Shaping a nanobody against Helicobacter trogontum adenylate kinase

A tryptophan on a helix, with an aspartate immediately after it, is the landmark of this site on adenylate kinase from Helicobacter trogontum. Beyond the helices, a loop presents serine, tyrosine, proline and phenylalanine in succession. The binder is a nanobody, numbered sequentially along its chain and not by an antibody scheme. All structures and outcomes described here are computed predictions of the interface, not measurements.

The target sequence, possibly one domain of the enzyme, is: MIVLIGGESHTGKTLLAQRLLETYHYPYMSLDHLKMGFIKGLKNPPFSVEEDSKIAAFLWDIVLGIIETCNENEQNLILEGIYIKPKDVRILLDSYPFSPIKVFFHLFKAIYSKTL

The starting nanobody is: QVQLVESGGGLVQAGGSLRLSCAASGSISNVYMMGWYRQAPGKQRELVAAILRAGRPRYADSVKGRFTISRDNAKNTVYLQMNSLKPGDTAVYYCNLIVGEYSGLKQYWGQGTQVTVSS

The two are predicted to dock like this:
Amino acid sequence: MIVLIGGESHTGKTLLAQRLLETYHYPYMSLDHLKMGFIKGLKNPPFSVEEDSKIAAFLWDIVLGIIETCNENEQNLILEGIYIKPKDVRILLDSYPFSPIKVFFHLFKAIYSKTL
Amino acid sequence: QVQLVESGGGLVQAGGSLRLSCAASGSISNVYMMGWYRQAPGKQRELVAAILRAGRPRYADSVKGRFTISRDNAKNTVYLQMNSLKPGDTAVYYCNLIVGEYSGLKQYWGQGTQVTVSS
């Protein structure tokens, strides 16, 4: 099962992520850490910290590969970051039939399961 | 922008076969998932089959063993081989893509192609 934690503020997401880690005990990945890993770790980073839309597009390429790998291996994962937006989640919930997805937003809490 | 071209629908006798195809064209970055959904009159749209970029397929239980999904990543084309067709397979079949674009994810839907299975 994949747990997505989104929102536009950093303050409430940390508390929400801690509560979800205590509940699910799944591996956790911050998209901000993944972003900074590319910026700091690569000789020629594909973006700078100010390029939010380019960052979002690039990170989703990687995140979907990670989700696919977790699904193939029947692994669970919690993904957290500001780049997980309601529009992206709607697409995954509507049209991605490969694993159950649970979703939490900082200001609005919504739980979705794609079991249909 | 991505444009979808669906083909291969039509009228077929029960027990027959059809092959649907959907080719994606335009400015395409990464196509993560390609799939087929169908909608019969008075029913909700339902999954038929989907396939991930790495080639892992998923099927609805009602078509498992009769339908085969495949994709050609070089051509951004998805195929649905439909064998042993039944009158209950009669529906409009829609191609669906999940792709990466400028501000995250986007999905595209085809216009639909009619499949009619006569008894």
């Amino acid at each position: 099962m994949i747990v997505l934690i989104g929102g536009e503020s950093h303050t409430g997401k940390t508390l929400l992520a801690q509560r979800l880690l205590e509940t699910y005990h799944y591996p956790y990945m911050s998209l901000d850490h993944l972003k900074m890993g590319f910026i700091k770790g690569l000789k020629n980073p594909p973006f700078s910290v100010e390029e939010d839309s380019k960052i979002a597009a690039f990170l989703w390429d990687i995140v979907l590969g990670i989700i696919e790998t977790c699904n193939e291996n029947e692994q669970n994962l919690i993904l957290e970051g500001i780049y997980i937006k309601p529009k992206d989640v709607r697409i995954l919930l509507d049209s991605y039939p490969f694993s159950p997805i649970k979703v939490f937003f900082h200001l609005f809490k919504a739980i979705y399961s794609k079991t249909l | 922008q991505v444009q979808l071209v669906e083909s291969g629908g039509g009228l077929v006798q029960a027990g027959g076969s059809l092959r649907l195809s959907c080719a994606a064209s335009g400015s395409i970055s990464n196509v993560y998932m390609m799939g087929w959904y169908r909608q019969a009159p008075g029913k909700q749209r339902e999954l038929v089959a989907a396939i991930l970029r790495a080639g892992r397929p998923r099927y609805a239980d009602s078509v498992k063993g009769r339908f085969t999904i495949s994709r050609d990543n070089a051509k951004n084309t998805v195929y649905l081989q439909m064998n042993s067709l039944k009158p209950g397979d009669t529906a409009v079949y829609y191609c669906n893509l999940i792709v990466g674009e400028y501000s995250g994810l986007k999905q595209y839907w085809g216009q639909g192609t009619q499949v009619t299975v006569s008894s």

Each candidate carries one or two replacements in the nanobody and is compared with the current lead, initially the starting design.

The first candidate, p.Gly104Gln in CDR3, is predicted to be severely damaging. Gly104 lies at the margin of target Trp60, Lys87 and Asp88, and with glutamine no reliable complex emerges. Its neighbours Ser103 and Leu105 hydrogen-bond to the target through their backbones, so this turn may need glycine's small size or flexibility.

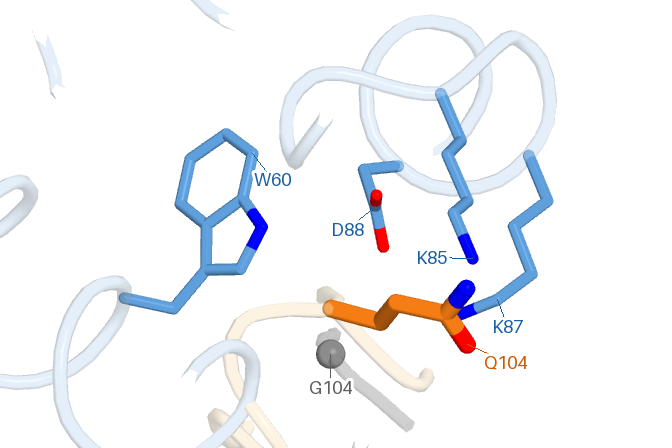
The p.Gly104Gln replacement, laid onto the lead's pose near target Trp60, Lys87 and Asp88, with the old side chain gray, the new one orange and target residues blue. The close-ups each come from a single predicted structure, whose polar contacts are dashed; the text goes by what most predictions agree on, which may be fewer bonds.

In CDR1, p.Asn30Phe is expected to hurt binding badly. Asn30 only brushes target Asp61, and the phenylalanine variant has no dependable placement. An aromatic ring is a poor partner for a carboxylate, although so faint a contact hardly explains the size of the loss.

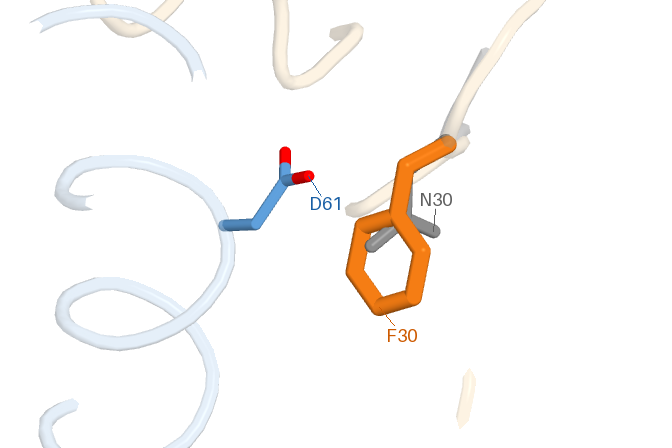
The p.Asn30Phe replacement, overlaid on the lead's pose beside target Asp61.

The CDR3 replacement p.Gly100Lys is predicted to diminish binding sharply. Gly100 makes no consistent target contact, and lysine leaves the binding arrangement uncertain. A positive charge might seem to suit the nearby target Asp61, but this long side chain may not fit against the helix.

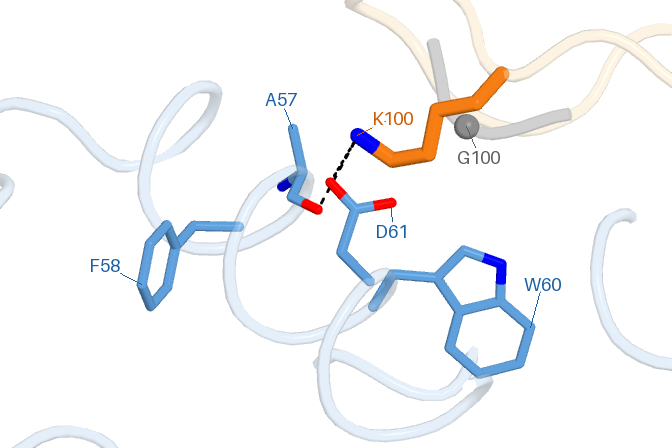
The p.Gly100Lys replacement near target Ala57, Phe58, Trp60 and Asp61.

Together, p.Met33Asn and p.Arg58Tyr are predicted to be harmful. Met33 in CDR1 rests against target Ser95, Tyr96 and Phe98, while Arg58 in CDR2 lies along Pro97 and Phe98 and hydrogen-bonds to the Pro97 backbone. The candidate cannot be placed with confidence. Asparagine offers less nonpolar surface and tyrosine lacks arginine's flexible reach, so either could be responsible.

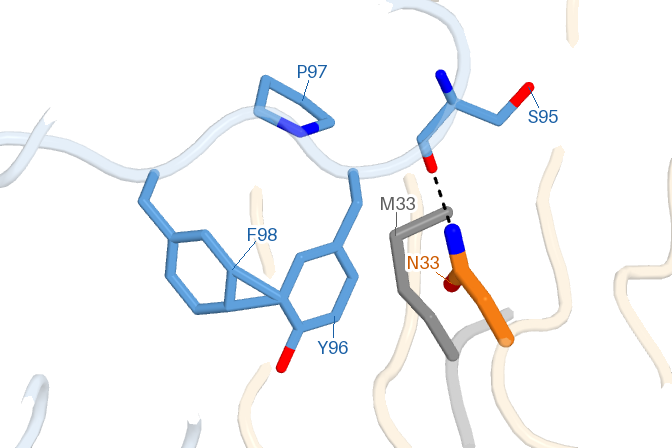
The p.Met33Asn replacement beside target Ser95, Tyr96, Pro97 and Phe98.

Combining p.Arg58Leu with p.Tyr102Gln is predicted to be highly damaging. No credible complex is obtained. Leucine's side chain cannot hydrogen-bond to the backbone of target Pro97, and glutamine removes the CDR3 ring that leans on target Ser53. The two effects cannot be separated.

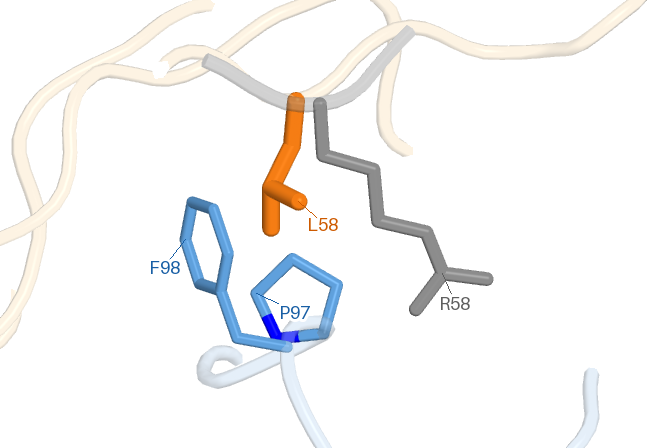
The p.Arg58Leu replacement, overlaid on the lead's pose by target Pro97 and Phe98.

The CDR3 replacement p.Lys106Thr is predicted to be tolerated, with no clear gain. Both side chains merely graze target Ile91, which suggests that the interface asks little of this position. Elsewhere, nanobody Asn30 settles against target Asp61 and Arg56 loses its hydrogen bond to target Asn71. The lead keeps its lysine.

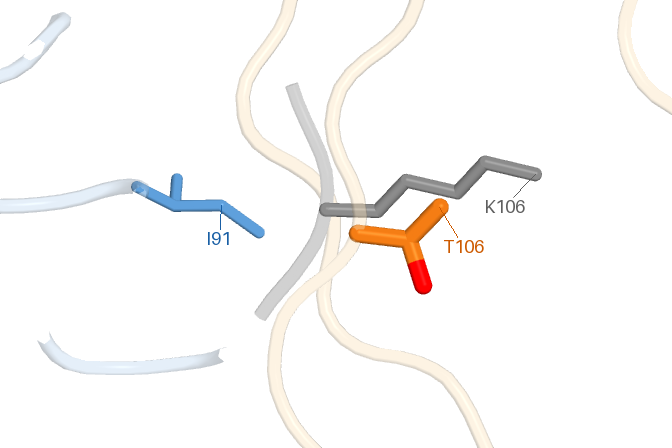
The p.Lys106Thr replacement near target Ile91.

In CDR2, p.Pro57Lys is predicted to be harmless, but no better than the current lead. Either residue only skims target Phe98. Nanobody Arg53 gains a salt bridge to target Asp61, perhaps offset by Met33 leaving target Tyr96 and Phe98 and by loss of the Arg56 bond to Asn71. Proline stays.

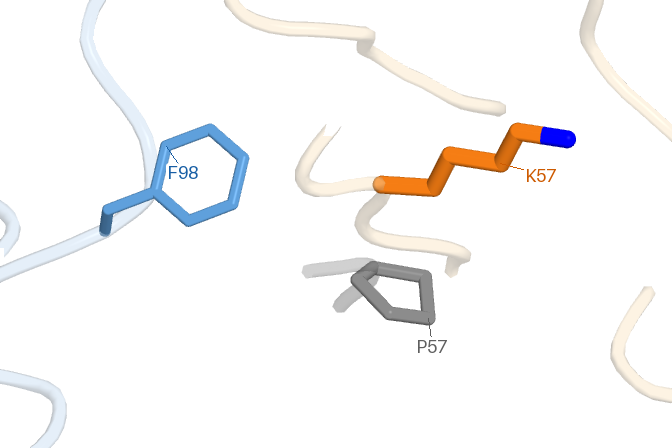
The p.Pro57Lys replacement near target Phe98.

With p.Glu101Ile in CDR3, binding is predicted to diminish. Both residues have only marginal contact with target Ala57, so local contacts do not explain the result. The Arg53 salt bridge to target Asp61 appears again, but nanobody Met33 and Ala50 both lose target Phe98, and Arg56 loses its bond to Asn71. The cost may be indirect, through a shift in how the nanobody sits.

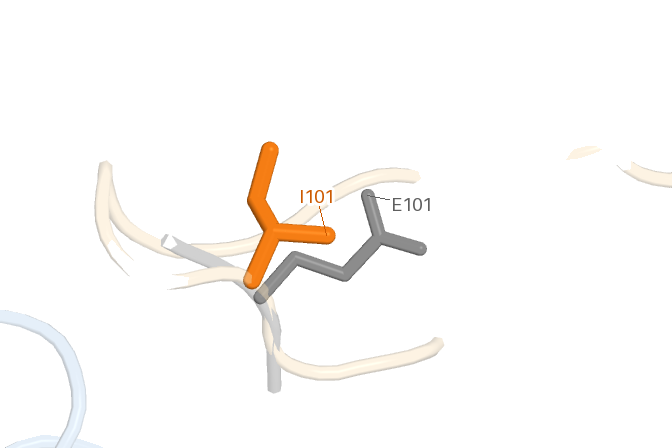
The p.Glu101Ile replacement, with no target residue close enough to be drawn.

Also in CDR3, p.Gln107Asp is expected to hurt. Aspartate preserves both the contact with target Ile91 and the hydrogen bond to Ser95, but its negative charge may be unwelcome near target Asp94. Nanobody Arg53 gains the salt bridge and Leu105 reaches target Ile91, while Ala50 loses Pro97 and Arg56 its bond to Asn71.

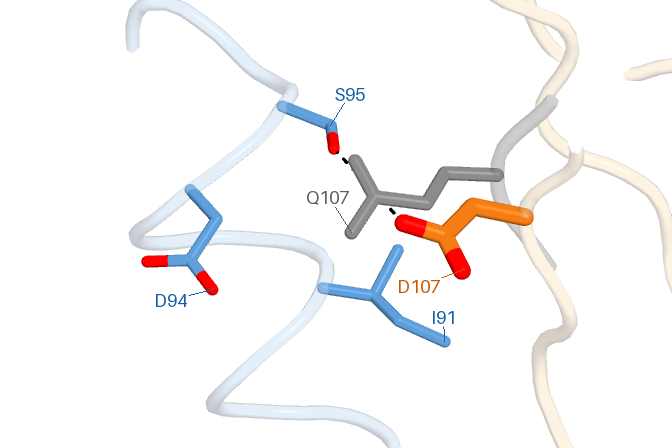
The p.Gln107Asp replacement among target Ile91, Asp94 and Ser95.

The CDR2 replacement p.Leu52Phe is predicted to be damaging. Leu52 nestles among target Glu68, Tyr96 and Phe98, whereas phenylalanine gives no well-defined complex. Both are hydrophobic, so the likely difficulty is fitting a larger, rigid ring into a space that suits leucine.

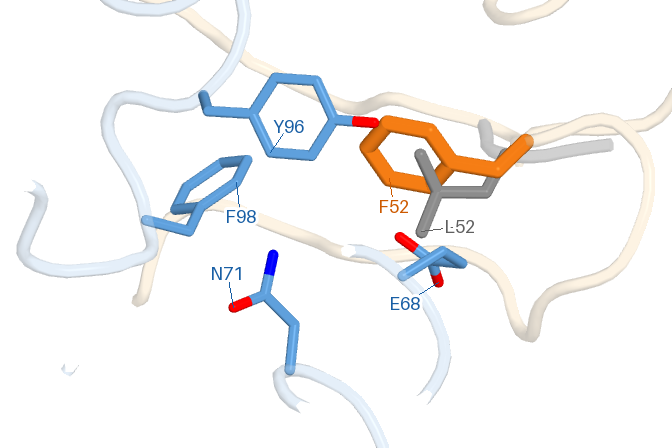
The p.Leu52Phe replacement among target Glu68, Asn71, Tyr96 and Phe98.

Pairing p.Tyr32Met with p.Asn96Thr is predicted to be very harmful. Tyr32 in CDR1 contacts target Asp61 and Leu64, hydrogen-bonding to both the side chain and backbone of Asp61; Asn96, at the base of CDR3, just reaches target Ser95. The candidate's position on the target is unresolved. Methionine cannot supply tyrosine's hydrogen bonds, though the threonine may share the blame.

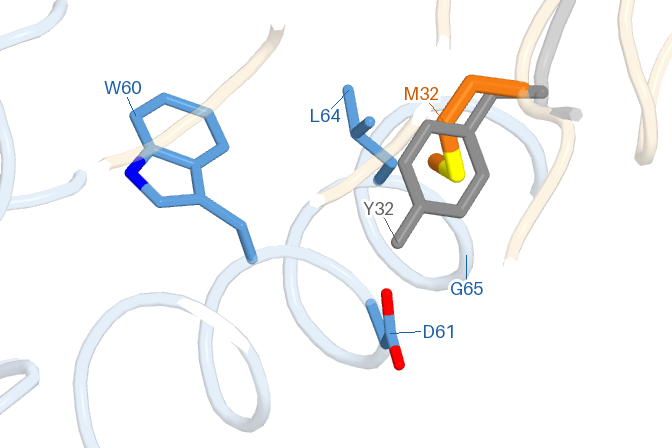
The p.Tyr32Met replacement, overlaid on the lead's pose near target Trp60, Asp61 and Leu64.

The combination of p.Arg56Gly and p.Leu105Phe is predicted to diminish binding greatly. Arg56 in CDR2 touches target Glu72 and Phe98 and bonds to Asn71. Leu105 in CDR3 fits among target Trp60, Asp88 and Leu92, its backbone bonding to Lys87 and Asp88. No trustworthy arrangement remains, perhaps because glycine removes one support, phenylalanine crowds the other, or both.

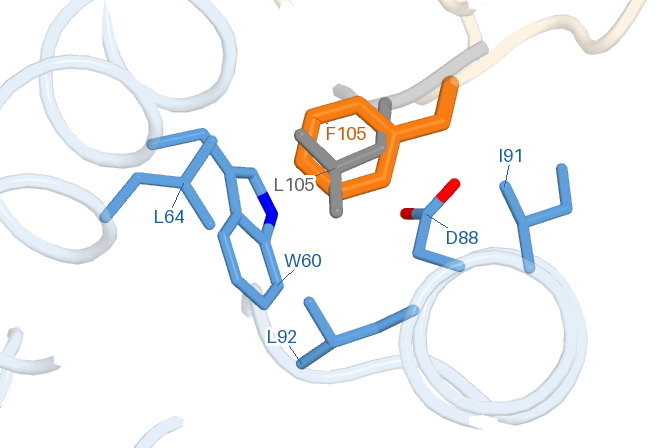
The p.Leu105Phe replacement among target Trp60, Leu64, Asp88, Ile91 and Leu92.

On its own, p.Met33Leu is predicted to be harmful. Methionine spans target Ser95, Tyr96 and Phe98, but the leucine variant finds no convincing fit. Hydrophobicity alone seems insufficient: like the asparagine tried earlier, leucine is shorter and branched, and may be unable to follow this surface.

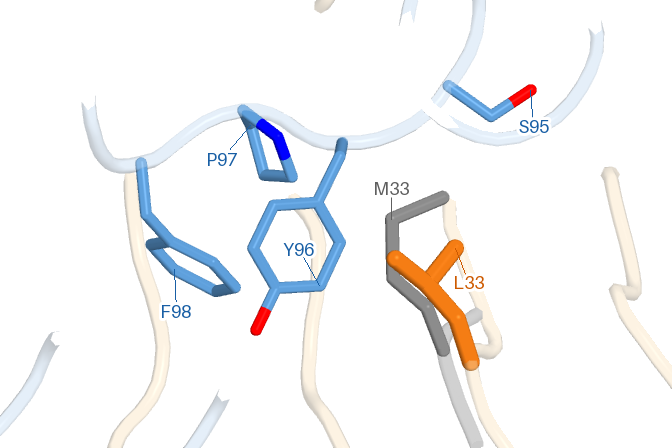
The p.Met33Leu replacement beside target Ser95, Tyr96, Pro97 and Phe98.

In CDR3, p.Gly100Thr together with p.Gln107Ser is predicted to boost binding substantially. Where glycine had no lasting contact, Thr100 lies against target Trp60 and Asp61 and hydrogen-bonds to Asp61. Unlike lysine, threonine is compact, with a methyl group suited to the ring and a hydroxyl suited to the carboxylate. Ser107 keeps the contact with target Ile91 but gives up the bond to Ser95. Meanwhile, nanobody Tyr32 leaves Asp61 and bonds to target Glu68 and Tyr96. The threonine contacts are an attractive explanation, but neither replacement is tested alone. Both are carried forward in the new lead.

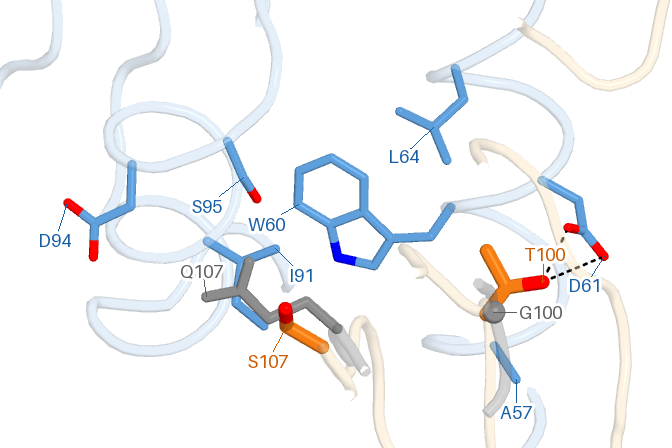
The p.Gly100Thr and p.Gln107Ser replacements, with target Trp60, Asp61, Ile91 and Ser95 among the residues drawn.

On this background, p.Tyr102Thr with p.Ser107Tyr is expected to hurt severely. Tyr102 ordinarily meets target Ser53 and Ser107 meets Ile91, but the candidate yields no reliable complex. Threonine may be too short for the first contact, or tyrosine too bulky for the second. Both candidates lacking Tyr102 fare badly, though each has another change.

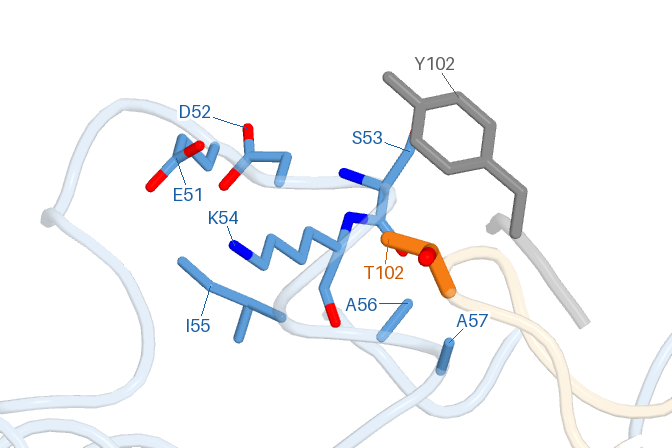
The p.Tyr102Thr replacement, overlaid on the lead's pose near target Ser53, Lys54 and Ala57.

The CDR1 replacement p.Tyr32Gln is predicted to be advantageous. In the current lead, Tyr32 contacts target Leu64 and Tyr96 and hydrogen-bonds to Glu68, Tyr96 and the Leu64 backbone. Glutamine keeps the Leu64 contact and bonds to Asp61 instead, while nanobody Leu52 gains contact with target Tyr96. Its slimmer side chain may leave room for that leucine, and its amide can donate a hydrogen bond that the earlier methionine could not. Fewer bonds can evidently accompany a better predicted interface. Gln32 joins Thr100 and Ser107 in the lead.

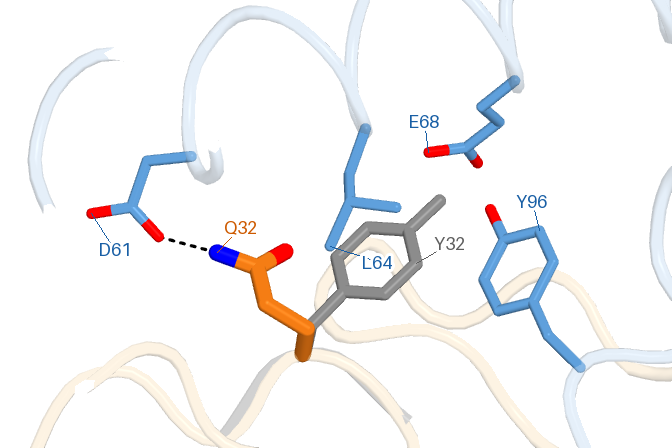
The p.Tyr32Gln replacement among target Asp61, Leu64, Glu68 and Tyr96.

In CDR2, p.Ala50Ser with p.Leu52Tyr is predicted to diminish binding. Ala50 sits against target Pro97 and Phe98, whereas serine scarcely reaches Pro97. Tyr52 keeps Glu68 but trades target Tyr96 and Phe98 for Leu64 and Gly65, bonding to the Gly65 backbone. Nanobody Ile98 and Leu105 gain contacts, but Met33, Arg58 and Trp109 lose theirs with target Phe98, Pro97 and Ser95, respectively. The pair seems to loosen the hold on the target loop, consistent with the earlier aromatic replacement at position 52. Neither is retained.

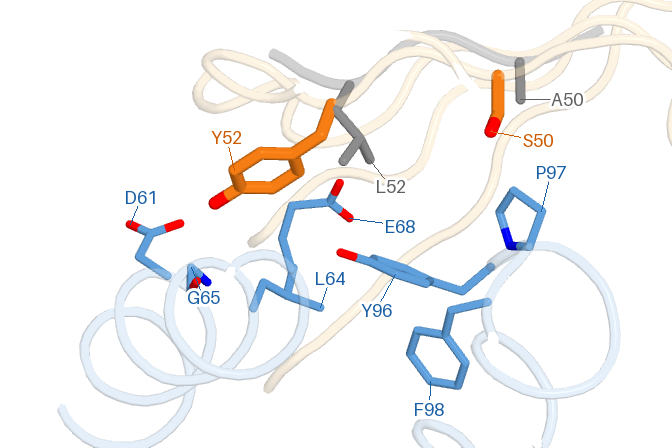
The p.Ala50Ser and p.Leu52Tyr replacements near target Leu64, Gly65, Glu68, Tyr96, Pro97 and Phe98.

The best design overall carries p.Tyr32Gln, p.Gly100Thr and p.Gln107Ser. Its interface is modelled with confidence, and it is predicted to bind far better than the starting nanobody.

Its sequence is: QVQLVESGGGLVQAGGSLRLSCAASGSISNVQMMGWYRQAPGKQRELVAAILRAGRPRYADSVKGRFTISRDNAKNTVYLQMNSLKPGDTAVYYCNLIVTEYSGLKSYWGQGTQVTVSS

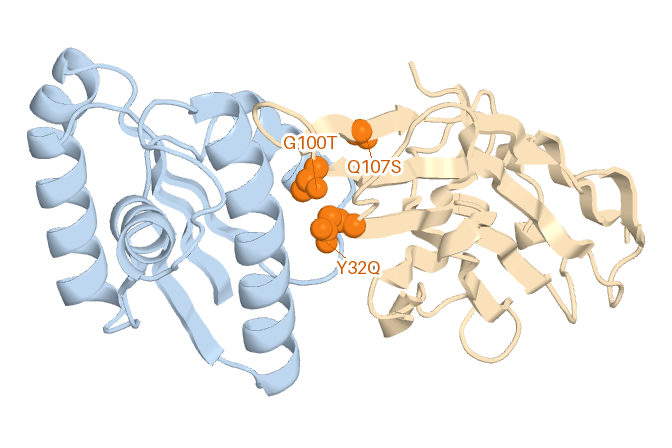
The final complex, with the target pale blue, the nanobody pale orange and the side chains that differ from the start as orange spheres.

The predictions favor a binder that holds both the helices and the loop of this target. At target Trp60 and Asp61, they favor neutral hydrogen-bond donors of modest size, supplied by Thr100 and Gln32. Nanobody Leu105 provides nonpolar contact with Trp60 and Leu92, while its backbone and that of Ser103 bond to the region of Lys87 and Asp88, with glycine between them. Tyr102 covers target Ser53 and Lys54, and Ile98 and a small, uncharged Ser107 meet Ile91.

Against the target loop from Ser95 to Phe98, the predictions favor closely fitted nonpolar side chains: flexible Met33, small Ala50, and Leu47 and Leu52. Nanobody Tyr37 and Arg58 add hydrogen bonds to the loop's backbone, and Arg56 forms a salt bridge with target Glu72. Positions 57 and 106 appear more forgiving. The predictions disfavor aromatic rings at 30 and 52, leucine at 33, lysine at 100, isoleucine at 101, glutamine at 104 and aspartate at 107, and they give little reason to gain contacts elsewhere at the expense of target Pro97 and Phe98.